Q: What surface of bacterial phosphoribosyl-AMP cyclohydrolase does this 64-residue minibinder cover?

Target: MKKTSDQSQPAGPDAVSFAPRNSIEQVEEQAELAPKFDADGLITCVTTDAESGEVLMLGYMNTDALARTITTGEAHYWSRSREVLWHKGATSGLVQEVVEMRIDDDQDAVWLRVKVAGSGASCHVGYFSCFYRQVPVGADRINGEALVFVERHKTFDPADVYGDAPNPTRL

Starting binder: QNAKNFKDLSPERQLEVEDRIELFAVSVSAIRRGASKALLREFLGNARRSGDTRLVRILEEALQ

Modelled complex:
């Protein structure tokens, strides 16, 4: 006999349960964790430095990455290009320690406020944030769409450090 | 020299390379800013565990 009316969820320290999305009121106004993953099984994640409030990166999480981030308190992402779980900083020891995780009103985006050892550098190109260039807007569009760097210079040149290791960015 | 070496790595190894690049950037930035020896020793421990011998030597020199 199947107990379809029994909605009890085991409460363990290592378990994460995602509630079904039964109504707009349940999702937007009540306390159940009911994330909406897109057609690819992903939810958007914006990550900020907890101390400065600066945006460090935008990433994606599948169900496993979100659950692991919740249970460990360390940011896990899904690498779309590599199709693997990405525990950022696991090799280097520079994990993103989650100070606070928020989820938006429709529960389709996550905000991580994180702490990383040192100055919080988080971009493989060598800048503090992956958002190191401005797109001119409104009155600032004097020279069209030419990007403007908001940081004076890189902290290092990857070619000088890693020789013939390629830049991981894909076109 | 070229992208073929990185592209031939497994996805797991590619992520390890990205972590190493980030650790190097943070460590060099910390040295340039005159960060505490305690922080530099933490990065040195990370570099040793990741097997980045070039970064280990840089950090050891900065701590002398």

A: It covers mostly loops, with some strand and helix. Its first helix runs past target R82, the G89 to S92 loop, L94 and Y162, while its second reaches S92, L94 and G118. Every residue discussed with a number above 64 is the target's, and all swaps are in the binder. The structures and binding effects are computed predictions, not measurements.

Q: What do L23N, F24L and N46V do in the first round?

A: The variant underperforms the start in silico. In the first helix, L23 lies against target S92 and L94, and F24 against V161 and Y162. N46, in the second, hydrogen-bonds to the S92 backbone. The variant has no reliable placement, but less hydrophobic surface and a missing amide are plausible costs.

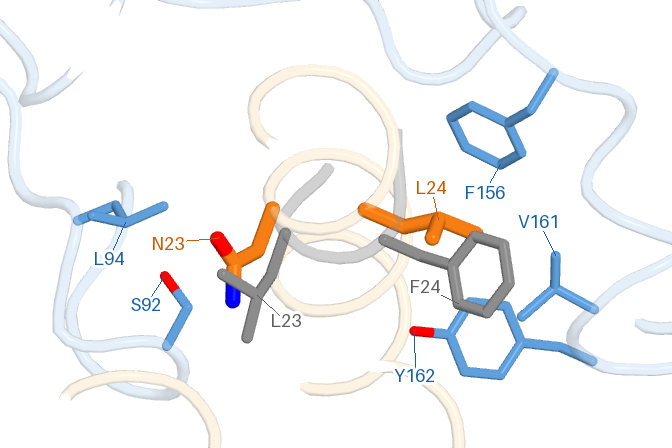
F24L and L23N near target S92, L94, V161 and Y162, with old side chains gray, new ones orange and target residues blue. Throughout, dashed lines are the polar contacts of just the one model drawn; the description keeps to bonds found in a majority of the models.

Q: And P11L, E16Y and R32A?

A: The modelled interaction gets weaker. Along the first helix, P11 touches target R82 and V84, E16 rests on T91, and R32 hydrogen-bonds to the T155 backbone. Alanine cannot supply that side-chain bond, though with the variant's position uncertain, no single swap can be blamed.

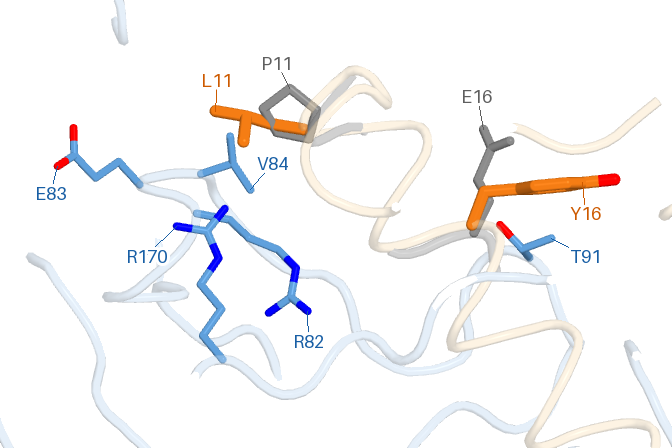
P11L and E16Y with target R82, V84 and T91.

Q: What about F6E, K7R and D19N?

A: This is a far poorer predicted binder, with no dependable pose. F6, in the opening loop, covers target P166 and P168, while K7 only grazes P166. D19 hydrogen-bonds to the backbone of G89, A90 and T91. Backbone NH groups suit a carboxylate and prolines suit an aromatic ring, so either loss could matter.

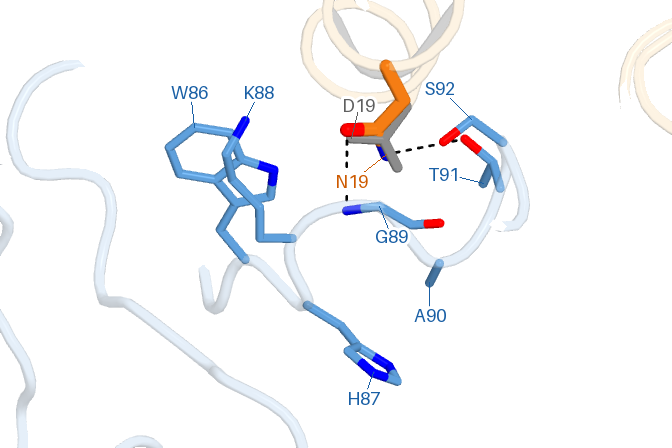
D19N beside target G89, A90 and T91.

Q: Next come D19E, R20M and S50G.

A: Together they are predicted to improve binding and become the current lead. E19 keeps aspartate's loop bonds and adds bonds to target W86 and the S92 backbone, probably through its longer reach. M20 settles against T91, while the backbone bond from position 20 to Y162 goes. G50 gives up a faint touch on T91. Glutamate is an appealing explanation, but its contribution is not isolated.

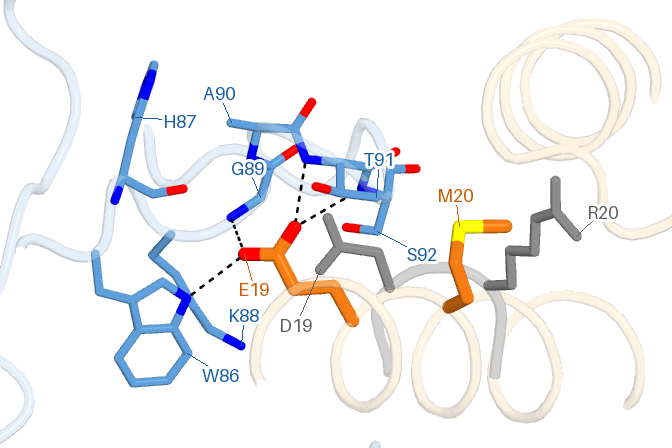
D19E and R20M with target W86 and the G89 to S92 loop.

Q: How do K4E, E18D and R54K compare with that?

A: They rank about the same, so the current lead stays. Loop position 4 has no lasting target contact either way. D18 preserves the salt bridge to target R82 despite being shorter, and third-helix position 54 merely brushes D160 instead of Y162.

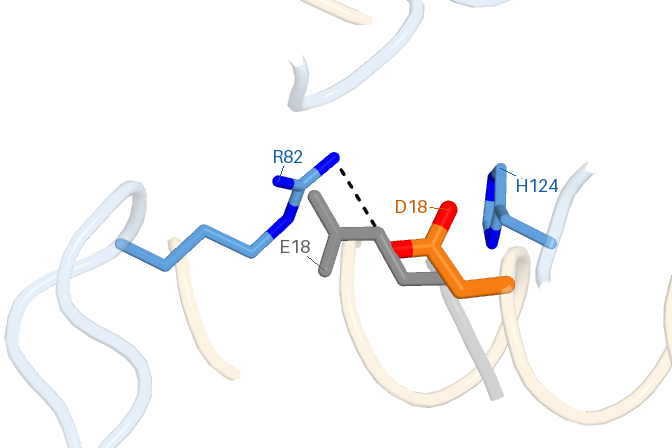
E18D with target R82 and H124.

Q: What follows from E19R, L23E and L39K?

A: The variant ranks far worse and cannot be placed reliably. Arginine brings positive charge where E19 accepts hydrogen bonds from the target loop. The other swaps put charges where leucines meet target S92, L94 and G118. Any of these could be a chemical mismatch.

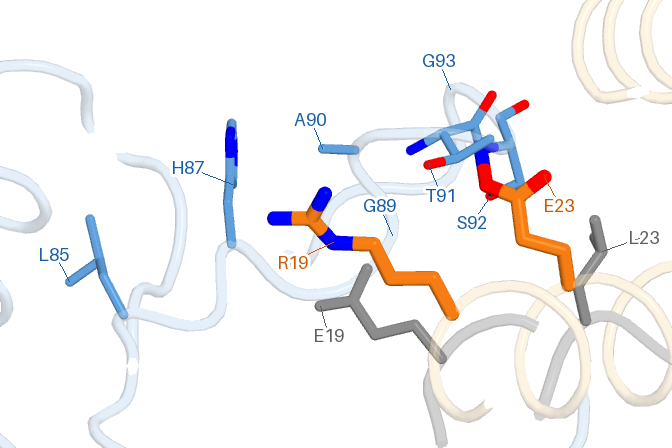
E19R and L23E by target G89, T91 and S92.

Q: And E12P, E16L and V17I?

A: They are predicted to impair binding severely, leaving the pose uncertain. E12 only skims target V84, E16 leans on T91, and V17 makes no regular contact. Such light contacts explain little, although proline may disturb the first helix.

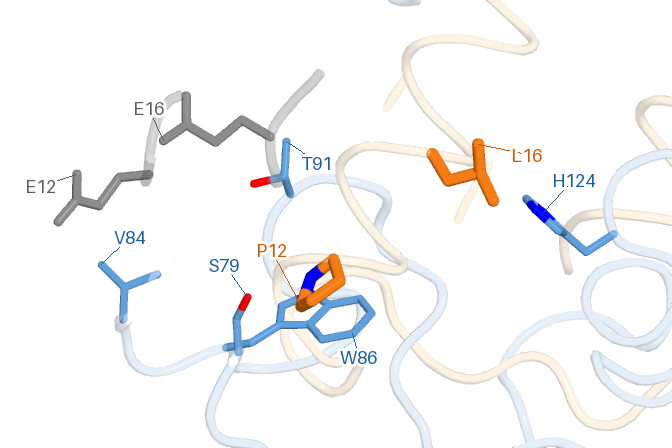
E16L and E12P laid onto the earlier design's pose, near target V84, W86 and T91.

Q: How does a round of N5F, M20A and E22D go?

A: The modelled interaction gets much weaker. Position 5 stays clear of the target, and the small A20 loses methionine's contact with T91. D22 keeps the salt bridge to target K88 but trades L94 for H124, including a backbone bond. Keeping that bridge is evidently not enough, and lost packing may contribute.

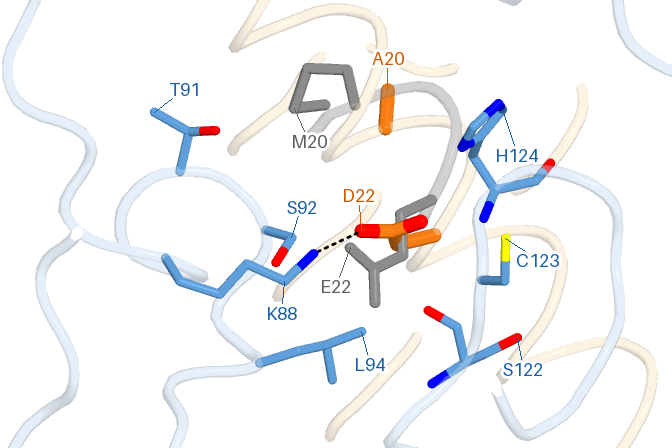
E22D and M20A with target K88, T91, L94 and H124.

Q: What of K7R, E18M and R54I?

A: Predicted binding is essentially unchanged, and none is carried forward. Position 7 remains off the interface, and I54 just grazes target V161. M18 gives up the R82 salt bridge and lies against H124 and P168, which suggests that packing can stand in for the charge pair here.

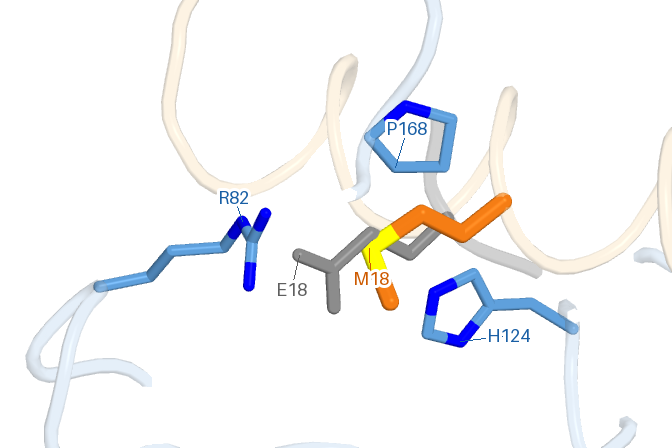
E18M among target R82, H124 and P168.

Q: Now A3Y, A25K and R33Q?

A: This variant outperforms the current lead in silico and replaces it. Y3 gives the opening loop a contact with target A165. K25 loses alanine's contact with F156, while Q33 moves onto Y127 from a slight touch on S119. The binder shifts, bringing its V26 against target Y127 and F128, and its A30 against Y127. Covering those aromatic rings may explain the gain, though no swap can take sole credit.

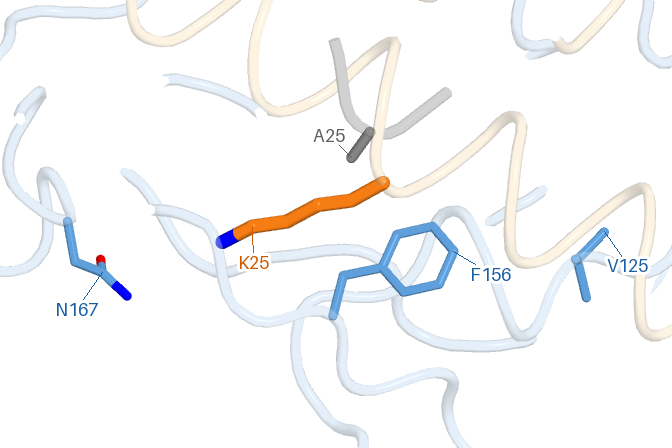
A25K with target V125, F156 and N167.

Q: What happens with E22P, K25Q and S29T?

A: They make a much poorer predicted binder. P22 touches target L94 and A121 but loses the K88 salt bridge, and proline may strain the helix. Q25 reaches G126 and F156, while position 29 brushes T155 instead of Y127. The binder shifts again, and V26 and A30 leave the aromatic patch, a loss the new contacts apparently cannot offset.

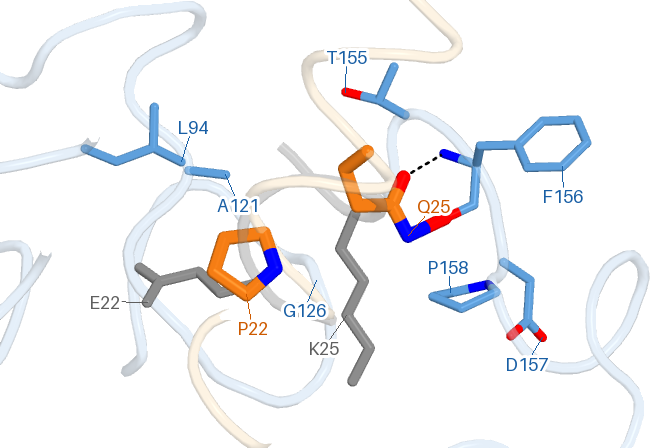
K25Q and E22P near target L94, A121, G126 and F156.

Q: And E16Q, E18D and N46S?

A: The result ranks far worse. Q16 still meets target T91, D18 still pairs with R82, and S46 still bonds to the S92 backbone. Yet the shorter side chains lose packing on P168, S92 and G93, and binder A30, Q33 and L39 all leave Y127. Retaining the polar bonds does not seem sufficient when the surrounding fit loosens.

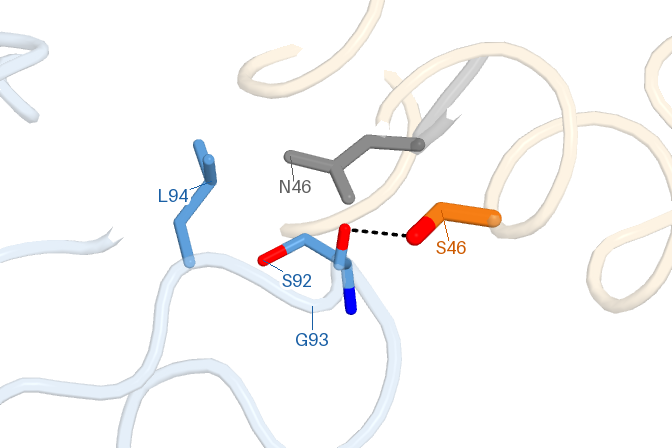
N46S beside target S92, G93 and L94.

Q: How about Y3I, E16Y and R32W?

A: The variant underperforms badly in silico, with no trustworthy placement. In the current lead, Y3 touches target A165, E16 touches T91, and R32 lightly brushes R152 and F156. Bulky rings at 16 or 32 might crowd the interface, but the contacts do not settle it.

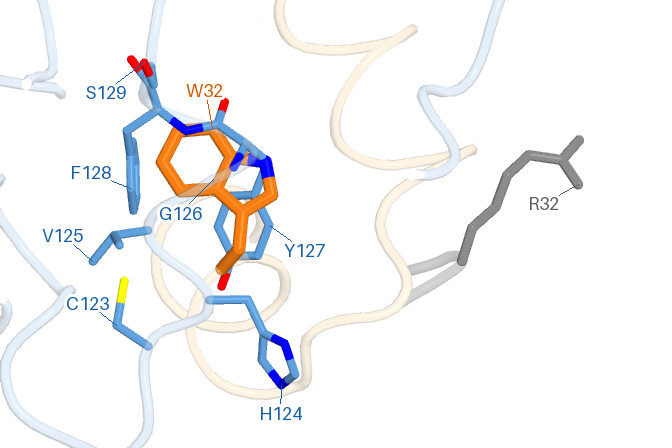
R32W laid onto the earlier design's pose, near target H124, Y127 and F128.

Q: What do L15F, E19D and R54Q bring?

A: A much weaker modelled interaction. F15 keeps leucine's contacts with target R82, V84 and W86 and adds S79. D19, however, loses the bonds to W86 and the S92 backbone, again suggesting that length matters. Q54 loses the bond to the V161 backbone that R54 makes in the current lead. Binder V26, A30 and Q33 also come off Y127.

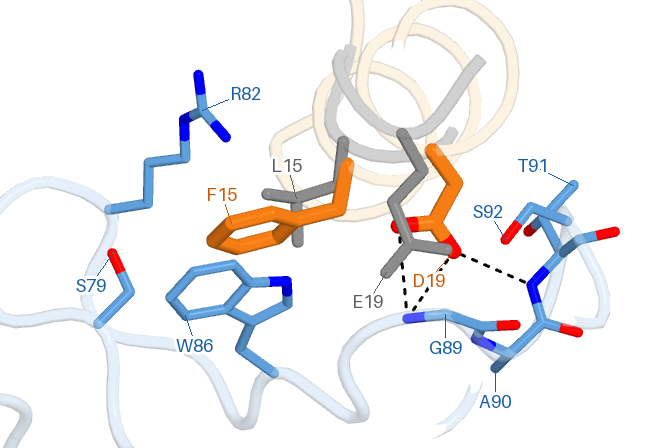
E19D and L15F with target S79, R82, W86 and the G89 to S92 loop.

Q: And E16Y, E22H and V26E?

A: These are predicted to impair binding greatly, and the pose is unresolved. Tyrosine again replaces the glutamate on target T91, and histidine removes the acidic partner of K88. Glutamate brings charge where V26 nestles among L94, Y127 and F128, which is probably costly.

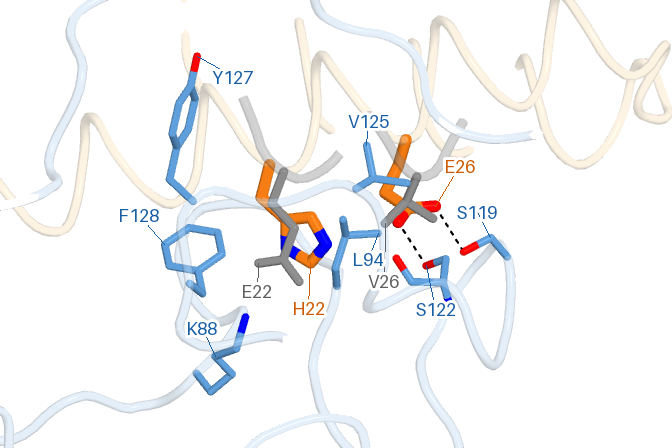
V26E and E22H near target K88, L94, Y127 and F128.

Q: Where do E12D, E22T and Q33L land?

A: They rank far worse than the current lead. D12 skims target V84 as before. T22 cannot form the K88 salt bridge and only brushes L94, C123 and H124. L33 loses Y127, as do binder V26, A30 and L39, so extra hydrophobicity at 33 does not secure that ring in this combination.

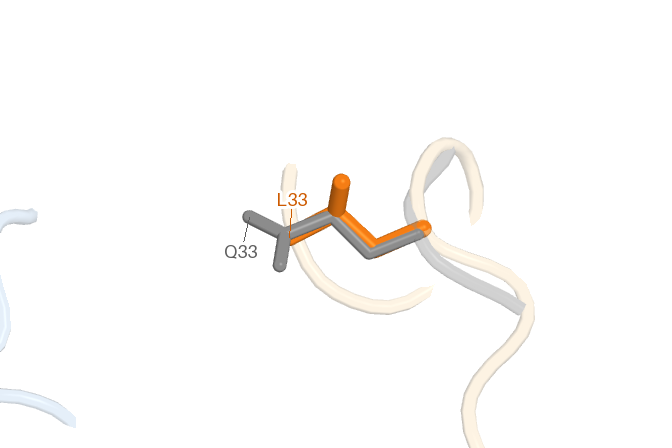
Q33L, with the old binder laid onto the new pose and no target residue close enough to draw.

Q: What about I21V, E42V and F43V?

A: The variant is a far poorer predicted binder and has no convincing pose. I21 rests on target Y162, while in the second helix E42 meets G118 and F43 covers L94 and F128. Valine is smaller than each and less favorable in helices, so both packing and fold could suffer.

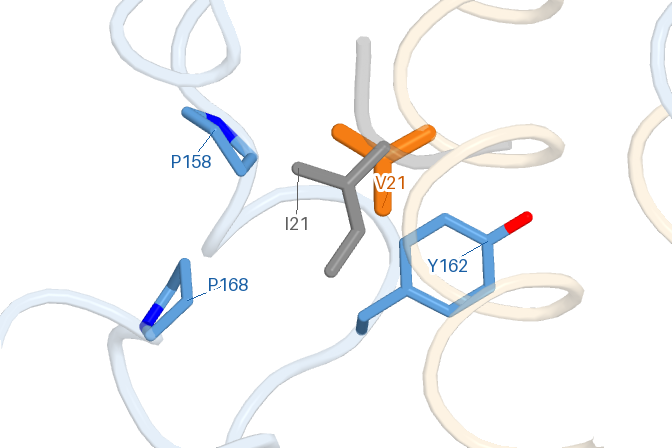
I21V with target P158, Y162 and P168.

Q: Which design comes out best?

A: The one combining D19E, R20M and S50G with A3Y, A25K and R33Q. It far outperforms the start in silico, with a confidently predicted interface.

Final binder: QNYKNFKDLSPERQLEVEEMIELFKVSVSAIRQGASKALLREFLGNARRGGDTRLVRILEEALQ

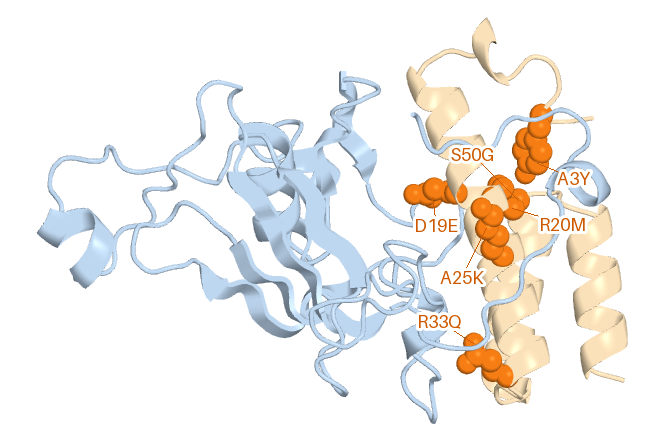
The whole final complex, target pale blue and binder pale orange, with side chains that differ from the start as orange spheres.

Q: So what does this target want from a binder?

A: The predictions favor glutamate at binder position 19, reaching target W86 and the G89 to S92 backbone, and glutamate at 22, facing K88. They favor hydrophobic L23, V26 and F43 around target L94 and F128, with V26, A30, Q33 and L39 covering Y127. Binder L15 on W86, M20 on T91, I21 on Y162, F24 on V161 and N46 on S92 complete the main fit.

Positions 4, 7, 18 and 54 look more tolerant, at least before the shift toward Y127. The predictions argue against charges at the hydrophobic contacts, proline within the first helix, and shortening side chains such as E19, E22 or F43. Every variant replacing E16 also ranks worse, for unclear reasons. Because the swaps come in groups, each single-position preference remains an inference.